# Mutating a minibinder against a bacterial DUF3828 protein

The target was a bacterial DUF3828 domain-containing protein.

Target sequence: MQTPESVVKDLYKHHDQDQSPFFQTRSRASVDTYFVRKLADLIWKDVVSHQDEVGAIGADPLYNAQDTDIKNRSFGKAAIQNGLATVTVSFENFGEKQKVQFLLRQEKERWKIENIKYADGSSLMGWLTAN

Starting binder sequence: DLIAEIEELIAEIEGSSDKAVQRLVGYLQRMVNFLKAGERDRAFRRKVNRGQFYSTKGLTEEQKKKVREIQRKLRRLQ

Predicted structure:
């Protein structure tokens, strides 16, 4: 049975190889692998609306940065409360310590990402719902 | 010549007070540096792929089209 941490680790593994849903022309199924329906709908809408140009995701959503020089990345153990899992990813980017917080829920017995929250108070959901 | 195309766009937009535009200028300059050095390795390919994370919101529609064309040309060099 998968854990919330394993979903986040797998997403980073593919992302660091330019193979996550954020990097390539992708099927809706690829997005649905990682994200709950509400967030997947928003990501997919953004991808479809902005073919061949930048959409609402104006930074790398896994590192909250344009450019990356990542060192010492680690994955926190999931904290689960009331069906909501929180996984904190810590890393250094260009020598600065950073944290990114993943919120996950189960859909059909699989953990999926509901939002990604950043230390500056912004979030992936926020980026995708801003006008 | 792609280098010239990128440098012309940089010259057009580098005076902007919009921070997102300044970040895009930095990205474009780094791509020029890769091209001038003749580097076509994994680092170049990865930098090209990350172009989609730079906002063009502060640009005119004609300038957005230039960014799109530049990105297509960069992808073909991979």
């Amino acid at each position: 049975m998968q854990t919330p941490e394993s979903v986040v680790k797998d997403l980073y593994k593919h992302h660091d190889q330019d193979q996550s849903p954020f990097f390539q022309t992708r099927s809706r199924a690829s997005v649905d692998t990682y994200f709950v329906r509400k967030l997947a709908d928003l990501i997919w809408k953004d991808v479809v609306s902005h073919q061949d140009e930048v959409g609402a995701i104006g930074a790398d959503p896994l590192y909250n940065a344009q450019d990356t020089d990542i060192k010492n990345r680690s994955f926190g153990k999931a904290a689960i409360q009331n069906g909501l899992a929180t996984v904190t990813v810590s890393f250094e980017n260009f020598g600065e310590k950073q944290k990114v917080q993943f919120l996950l829920r189960q859909e059909k017995e699989r953990w999926k990402i509901e939002n990604i929250k950043y230390a500056d108070g912004s979030s992936l959901m926020g980026w995708l719902t801003a006008n | 010549d792609l280098i010239a195309e990128i440098e012309e766009l940089i010259a057009e937009i580098e005076g902007s007070s919009d921070k997102a535009v300044q970040r895009l200028v930095g990205y474009l300059q780094r791509m020029v540096n890769f091209l001038k050095a003749g580097e076509r390795d994994r680092a170049f390919r990865r930098k090209v792929n990350r172009g989609q994370f730079y906002s063009t919101k502060g640009l005119t529609e004609e300038q957005k089209k230039k960014v799109r064309e530049i990105q297509r040309k960069l992808r073909r060099l991979q």

All structures and changes in binding were computed predictions, with nothing measured at the bench.

## Trial 1

Binding after p.Arg46Ser, p.Arg50Leu and p.Arg68Tyr was predicted to be far worse than that of the starting binder, which remained the working design. The arginines had formed salt bridges with target Asp18, Asp60 and Glu53, respectively, and Arg50 also hydrogen-bonded to the backbone of target Gln66. The variant could not be placed reliably, perhaps because neutral side chains left this acidic surface without partners.

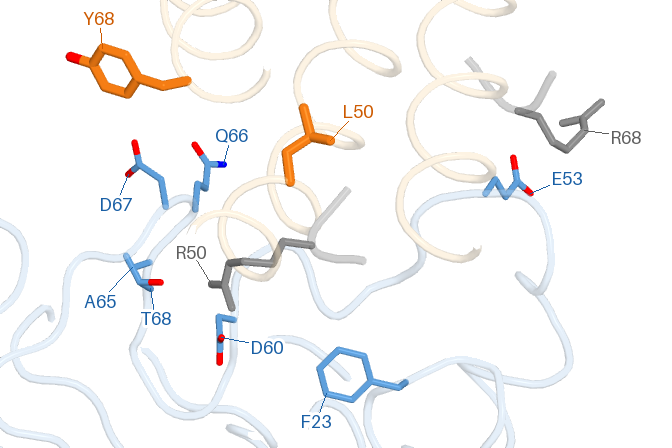
Binder p.Arg50Leu and p.Arg68Tyr with target Glu53, Asp60 and Gln66, showing old side chains in gray, new ones in orange and target residues in blue. Here and below, any dashes link polar atoms that lie close in one sampled model; the text follows the consensus of the predictions, so the two can differ.

## Trial 2

Against the working design, p.Arg50Tyr with p.Gly51Asn was predicted to make a much poorer binder, with an uncertain position on the target. Both lay in binder helix 3. Tyrosine could not reproduce the salt bridge to target Asp60, and asparagine added bulk where glycine had grazed target Val54; either might have been responsible.

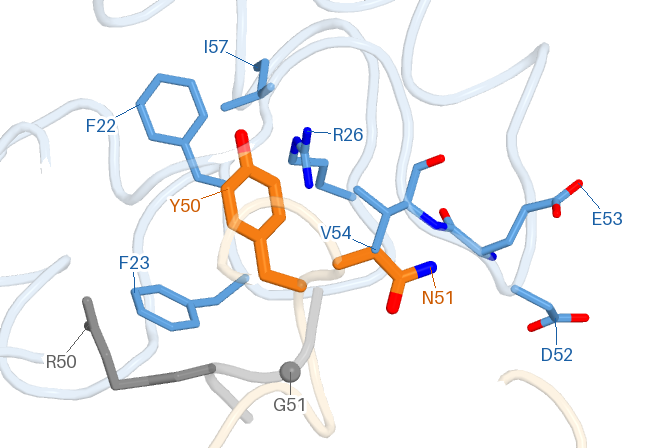
Binder p.Arg50Tyr and p.Gly51Asn, overlaid on the earlier pose, with target Phe22, Phe23 and Val54.

## Trial 3

Per the model, p.Arg23Lys with p.Arg72Lys probably left affinity about the same, and neither was kept. Lys23, in binder helix 2, turned a glancing contact with target Gln66 into a hydrogen bond. Lys72, in helix 4, lost the salt bridge to target Asp52, and the backbone hydrogen bond between binder Phe53 and target Ala59 also disappeared. Gains and losses may have cancelled.

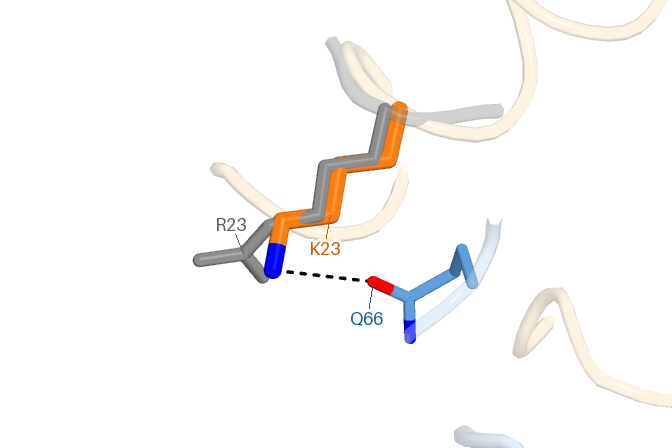
Binder p.Arg23Lys with target Gln66.

## Trial 4

Introduced together, p.Gly51Phe, p.Gln52Arg and p.Tyr54Lys severely compromised predicted affinity, and no dependable complex emerged. In the loop after binder helix 3, Gln52 had hydrogen-bonded to the backbone of target Phe22, while Tyr54 lay against target Gln66 and hydrogen-bonded to Asp67. Extra positive charge apparently did not compensate for those specific fits, although the bulky Phe51 could also have interfered.

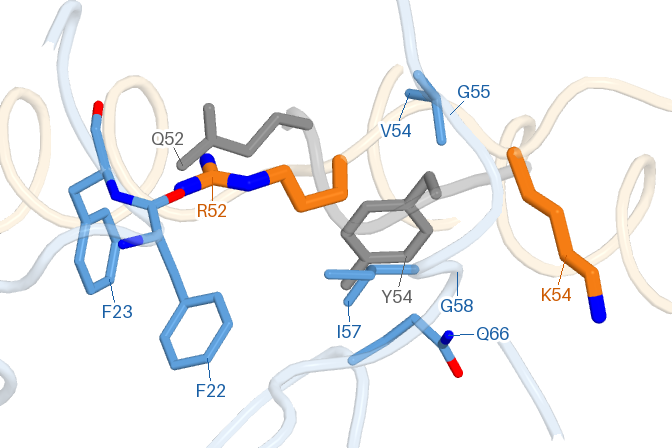
Binder p.Gln52Arg and p.Tyr54Lys, overlaid on the earlier pose, with target Phe22, Phe23 and Gln66.

## Trial 5

Predicted binding after p.Gln52Asn, p.Ser55Arg and p.Lys57Ile fell far below that of the working design, and the docking became uncertain. Binder Ser55 and Lys57 had only brushed target Val54 and Asn131, respectively. The shorter asparagine may not have reached the backbone of target Phe22, or arginine may have crowded the loop.

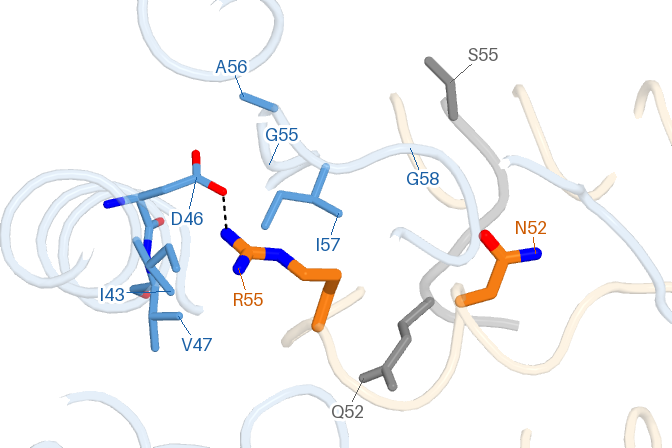
Binder p.Gln52Asn and p.Ser55Arg with target Gly55, Ile57 and Gly58.

## Trial 6

Against the working design, p.Arg23Tyr with p.Arg68Tyr was predicted to give a better binder, and both were carried forward. Binder Tyr23 rested on target Gln66, which arginine had hardly reached. Tyr68 lay against target Glu53, giving up the salt bridge there and the contact with Asp52. Binder Phe53 lost its backbone hydrogen bond to target Gln66. Broad rings may have suited these polar side chains better than flexible arginines did. The result also suggested that Tyr68 was not the main problem in trial 1.

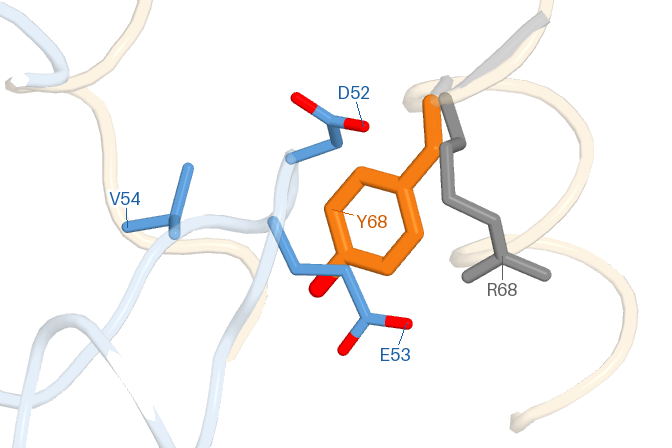
Binder p.Arg68Tyr with target Asp52, Glu53 and Val54.

## Trial 7

Per the model, p.Arg30Lys with p.Phe53Ile probably lowered affinity sharply, leaving no trustworthy binding mode. Binder Arg30 had formed a salt bridge with target Asp67, and Phe53 had nestled among target Phe22, Phe23, Ala59, Asp60 and Pro61. Lysine kept the charge and isoleucine the hydrophobicity, so side-chain shape probably mattered at one or both sites.

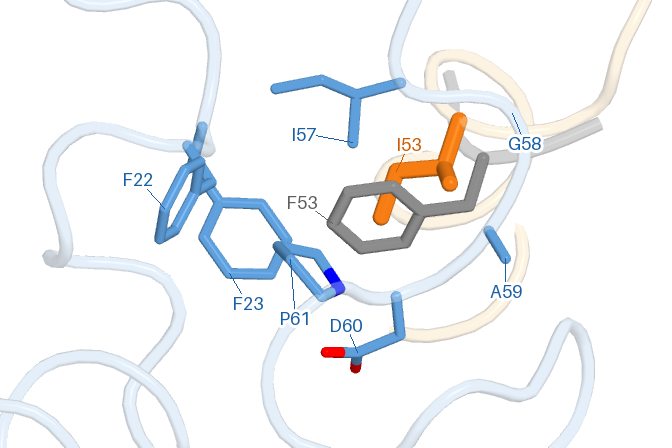
Binder p.Phe53Ile, overlaid on the earlier pose, with target Phe22, Phe23 and Pro61.

## Trial 8

In combination, p.Arg50Glu and p.Phe53Gln gave a greatly reduced predicted affinity. Glutamate put a negative charge where the binder had paired with target Asp60, and glutamine offered a polar amide to a largely hydrophobic pocket. Either mismatch could explain why the model found no convincing arrangement.

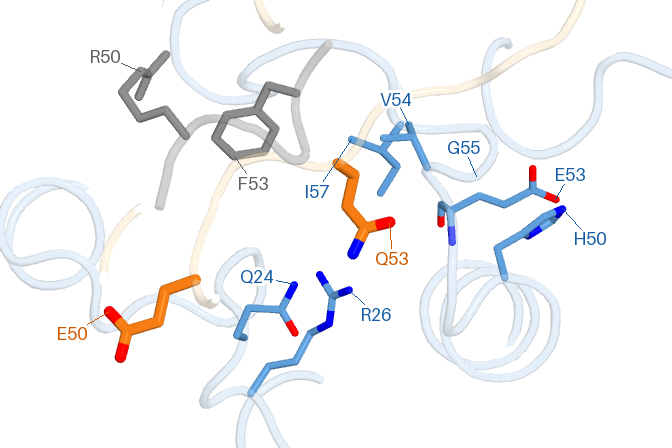
Binder p.Phe53Gln and p.Arg50Glu with target Gln24, Arg26 and Val54.

## Trial 9

Binding after p.Lys47Ala and p.Tyr68Arg was predicted to be much weaker than that of the working design, with no reliable placement. Alanine removed a salt bridge from binder helix 3 to target Asp67, while arginine replaced the ring beside target Glu53. Since Arg68 had been tolerated in the starting binder, its return alone seemed unlikely to explain so large a drop.

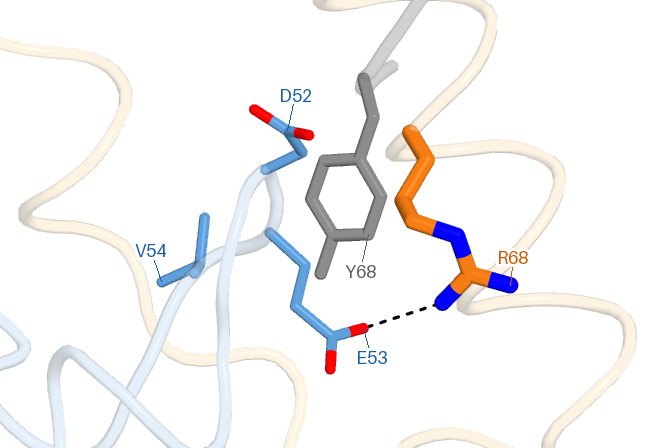
Binder p.Tyr68Arg with target Asp52, Glu53 and Val54.

## Trial 10

Against the working design, p.Arg50Ser with p.Arg75Ala was predicted to leave a far poorer binder, whose orientation was unresolved. Binder Arg75 had made only marginal contact with target Asp52. The likelier cause was therefore Ser50, too short and uncharged to link target Asp60 and the Gln66 backbone.

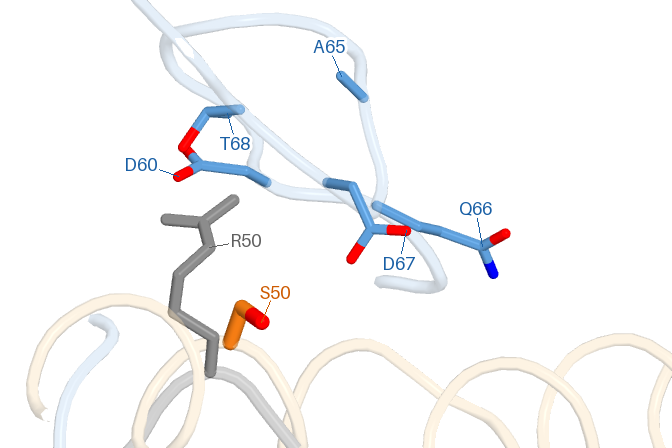
Binder p.Arg50Ser with target Asp60 and Gln66.

## Trial 11

Per the model, p.Tyr23Asn with p.Tyr54Lys probably cost a great deal of affinity, and the complex was poorly defined. Both binder rings had leaned on target Gln66, with Tyr54 also hydrogen-bonding to Asp67. As in trial 4, Lys54 accompanied a large loss, suggesting that a charge was no substitute for the ring and hydroxyl, though it was never tested alone.

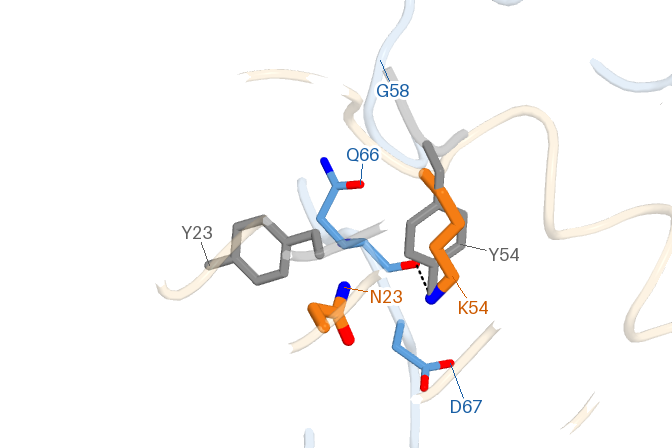
Binder p.Tyr54Lys and p.Tyr23Asn with target Gly58, Gln66 and Asp67.

## Trial 12

Introduced into the binder, p.Asp1Ser and p.Lys47Glu greatly improved predicted affinity, and this variant became the working design. Position 1 had no lasting target contact before or after, and Glu47 gave up the salt bridge to target Asp67 without finding another partner there. The gains lay elsewhere: binder Tyr23 now reached target Asp67, and binder Ser55 settled against target Gly58 with a hydrogen bond between their backbones.

The effect appeared indirect, perhaps a small reseating of the binder, and neither mutation could be credited alone. The Lys47 salt bridge was evidently dispensable here, so its loss was an incomplete explanation for trial 9.

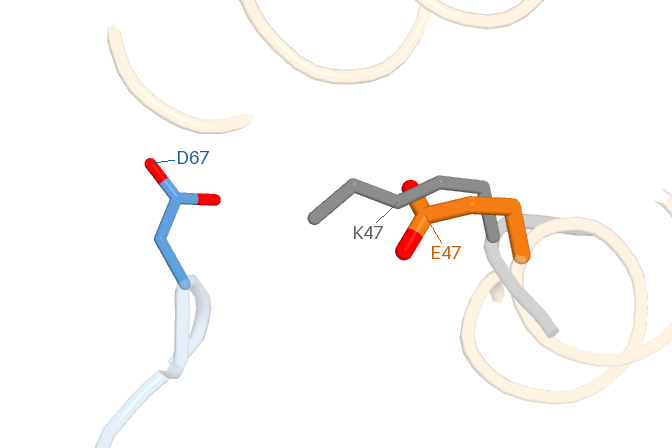
Binder p.Lys47Glu with target Asp67.

## Trial 13

Predicted binding after p.Arg30Lys and p.Arg50Gln was far below that of the working design, and the model could not confidently dock the variant. Glutamine could still donate hydrogen bonds but had no charge for target Asp60. Lysine lacked the broad guanidinium group that had met target Asp67. Their contributions could not be separated.

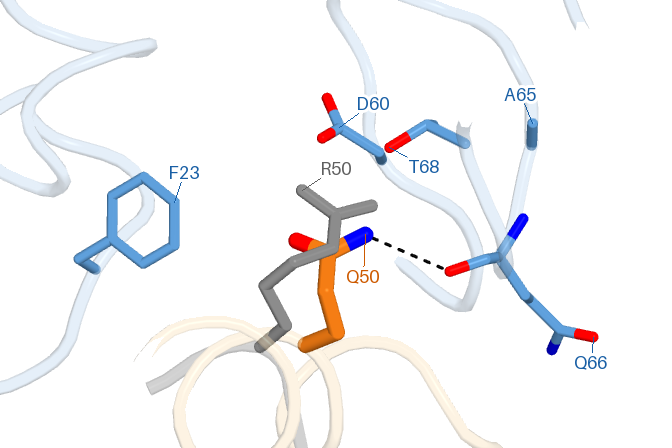
Binder p.Arg50Gln with target Asp60 and Gln66.

## Trial 14

Against the working design, p.Arg50Val with p.Phe53Leu was predicted to make a much worse binder, which adopted a different pose. Binder Val50 touched target Val54 and Gly58 instead of Asp60 and Gln66. Leu53 retained target Phe23 and Asp60 but lost His15, Phe22, Ala59 and Pro61, and its backbone bonded to target Gln24. These smaller aliphatic residues seemed unable to hold the original arrangement.

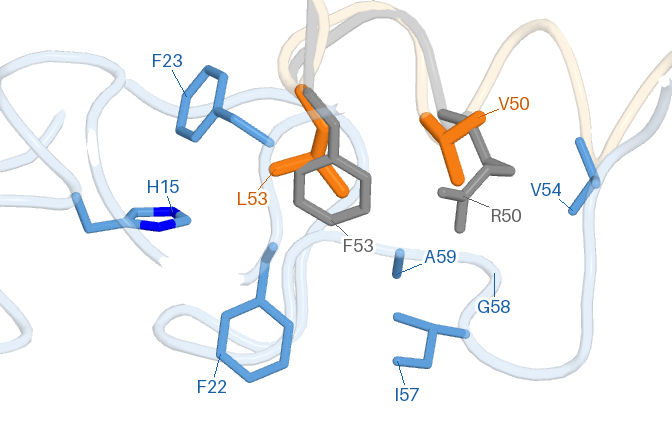
Binder p.Phe53Leu and p.Arg50Val, with the old binder overlaid on the new pose, beside target Phe22, Phe23 and Val54.

## Trial 15

Per the model, p.Arg42Glu with p.Phe53Tyr probably weakened binding greatly. Binder position 42 had no persistent target contact in either form. Tyr53 stayed in the pocket and hydrogen-bonded to the backbone of target Phe22, but lost its packing against target His15 and Phe22 and its backbone bond to Ala59. Binder Ser55 also let go of target Gly58. The added hydroxyl may have displaced the loop, although an indirect effect of Glu42 remained possible.

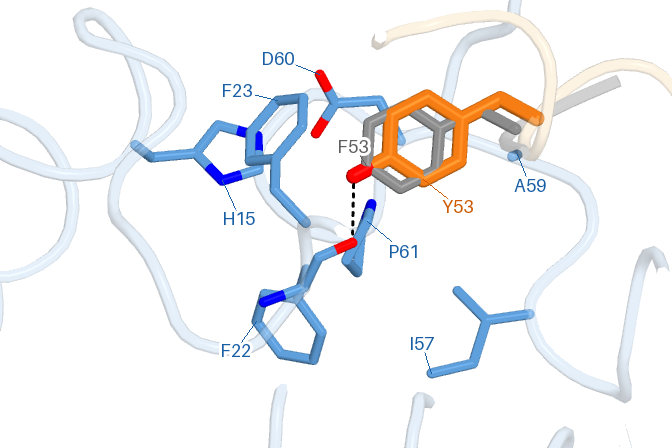
Binder p.Phe53Tyr with target His15, Phe22, Phe23 and Ala59.

## Trial 16

Together, p.Arg50Leu and p.Tyr68Met severely compromised predicted affinity and left the binding mode in doubt. Leucine could make neither of the polar bonds from binder Arg50 to target Asp60 and Gln66. Methionine removed a ring that by then covered target Val54 as well as Glu53.

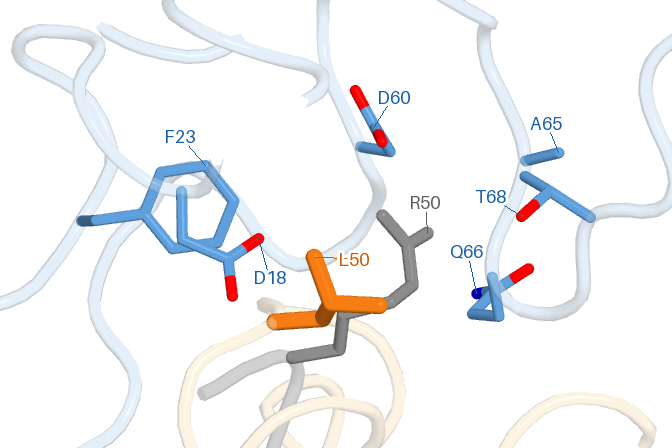
Binder p.Arg50Leu, overlaid on the earlier pose, with target Asp60 and Gln66.

## Trial 17

Binding after p.Leu9Ile, p.Met31Leu and p.Arg76Lys was predicted to be better than that of the working design, and all were kept. These positions, in binder helices 1, 2 and 4, made no consistent target contact before or after. Binder Arg72 newly rested against target Asp52, but the contacts did not explain how these conservative changes helped.

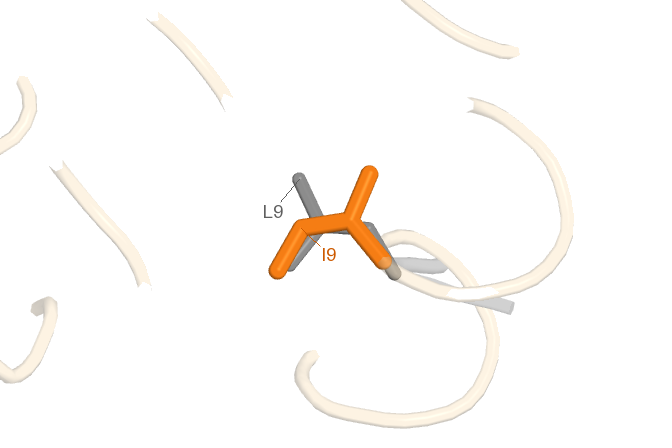
Binder p.Leu9Ile, with no target residue near enough to be drawn.

## What the predictions favored

The trial 17 variant was the best overall, with a confidently modelled interface and far better predicted binding than the start. It carried p.Asp1Ser, p.Leu9Ile, p.Arg23Tyr, p.Met31Leu, p.Lys47Glu, p.Arg68Tyr and p.Arg76Lys.

Final binder sequence: SLIAEIEEIIAEIEGSSDKAVQYLVGYLQRLVNFLKAGERDRAFRREVNRGQFYSTKGLTEEQKKKVYEIQRKLRKLQ

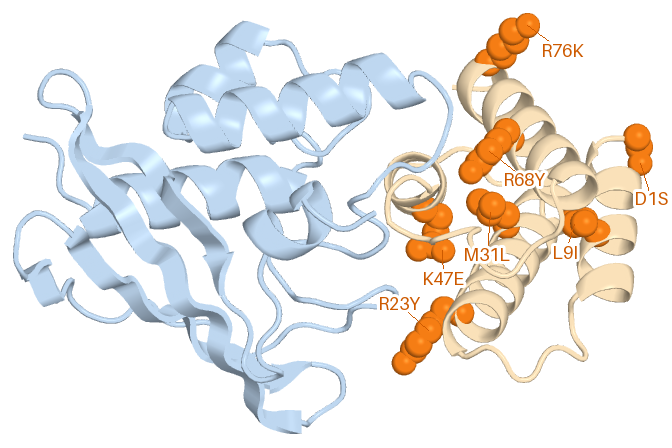
The final complex, with the target in pale blue, the binder in pale orange and side chains differing from the start as orange spheres.

The predictions favored a binder with phenylalanine at 53, filling the pocket of target His15, Phe22, Phe23, Ala59, Asp60 and Pro61, and arginine at 50, linking target Asp60 to the Gln66 backbone. Every variant replacing either fared far worse, though always with another mutation present.

Around this core, the favored binder paired Arg30 with target Asp67, and Arg46 and Asn49 with target Asp18. It laid Tyr23 and Tyr54 against target Gln66 and Asp67, and Tyr68 against target Glu53 and Val54, while a small Ser55 let its loop meet target Gly58.

The predictions argued against neutral or acidic residues at binder position 50, aliphatic or polar substitutes at 53, and, less clearly, lysine at 30 or 54 and bulk at 51 or 55. Despite the acidic target surface, they did not favor positive charge everywhere: the best design had given it up at binder positions 23, 47 and 68.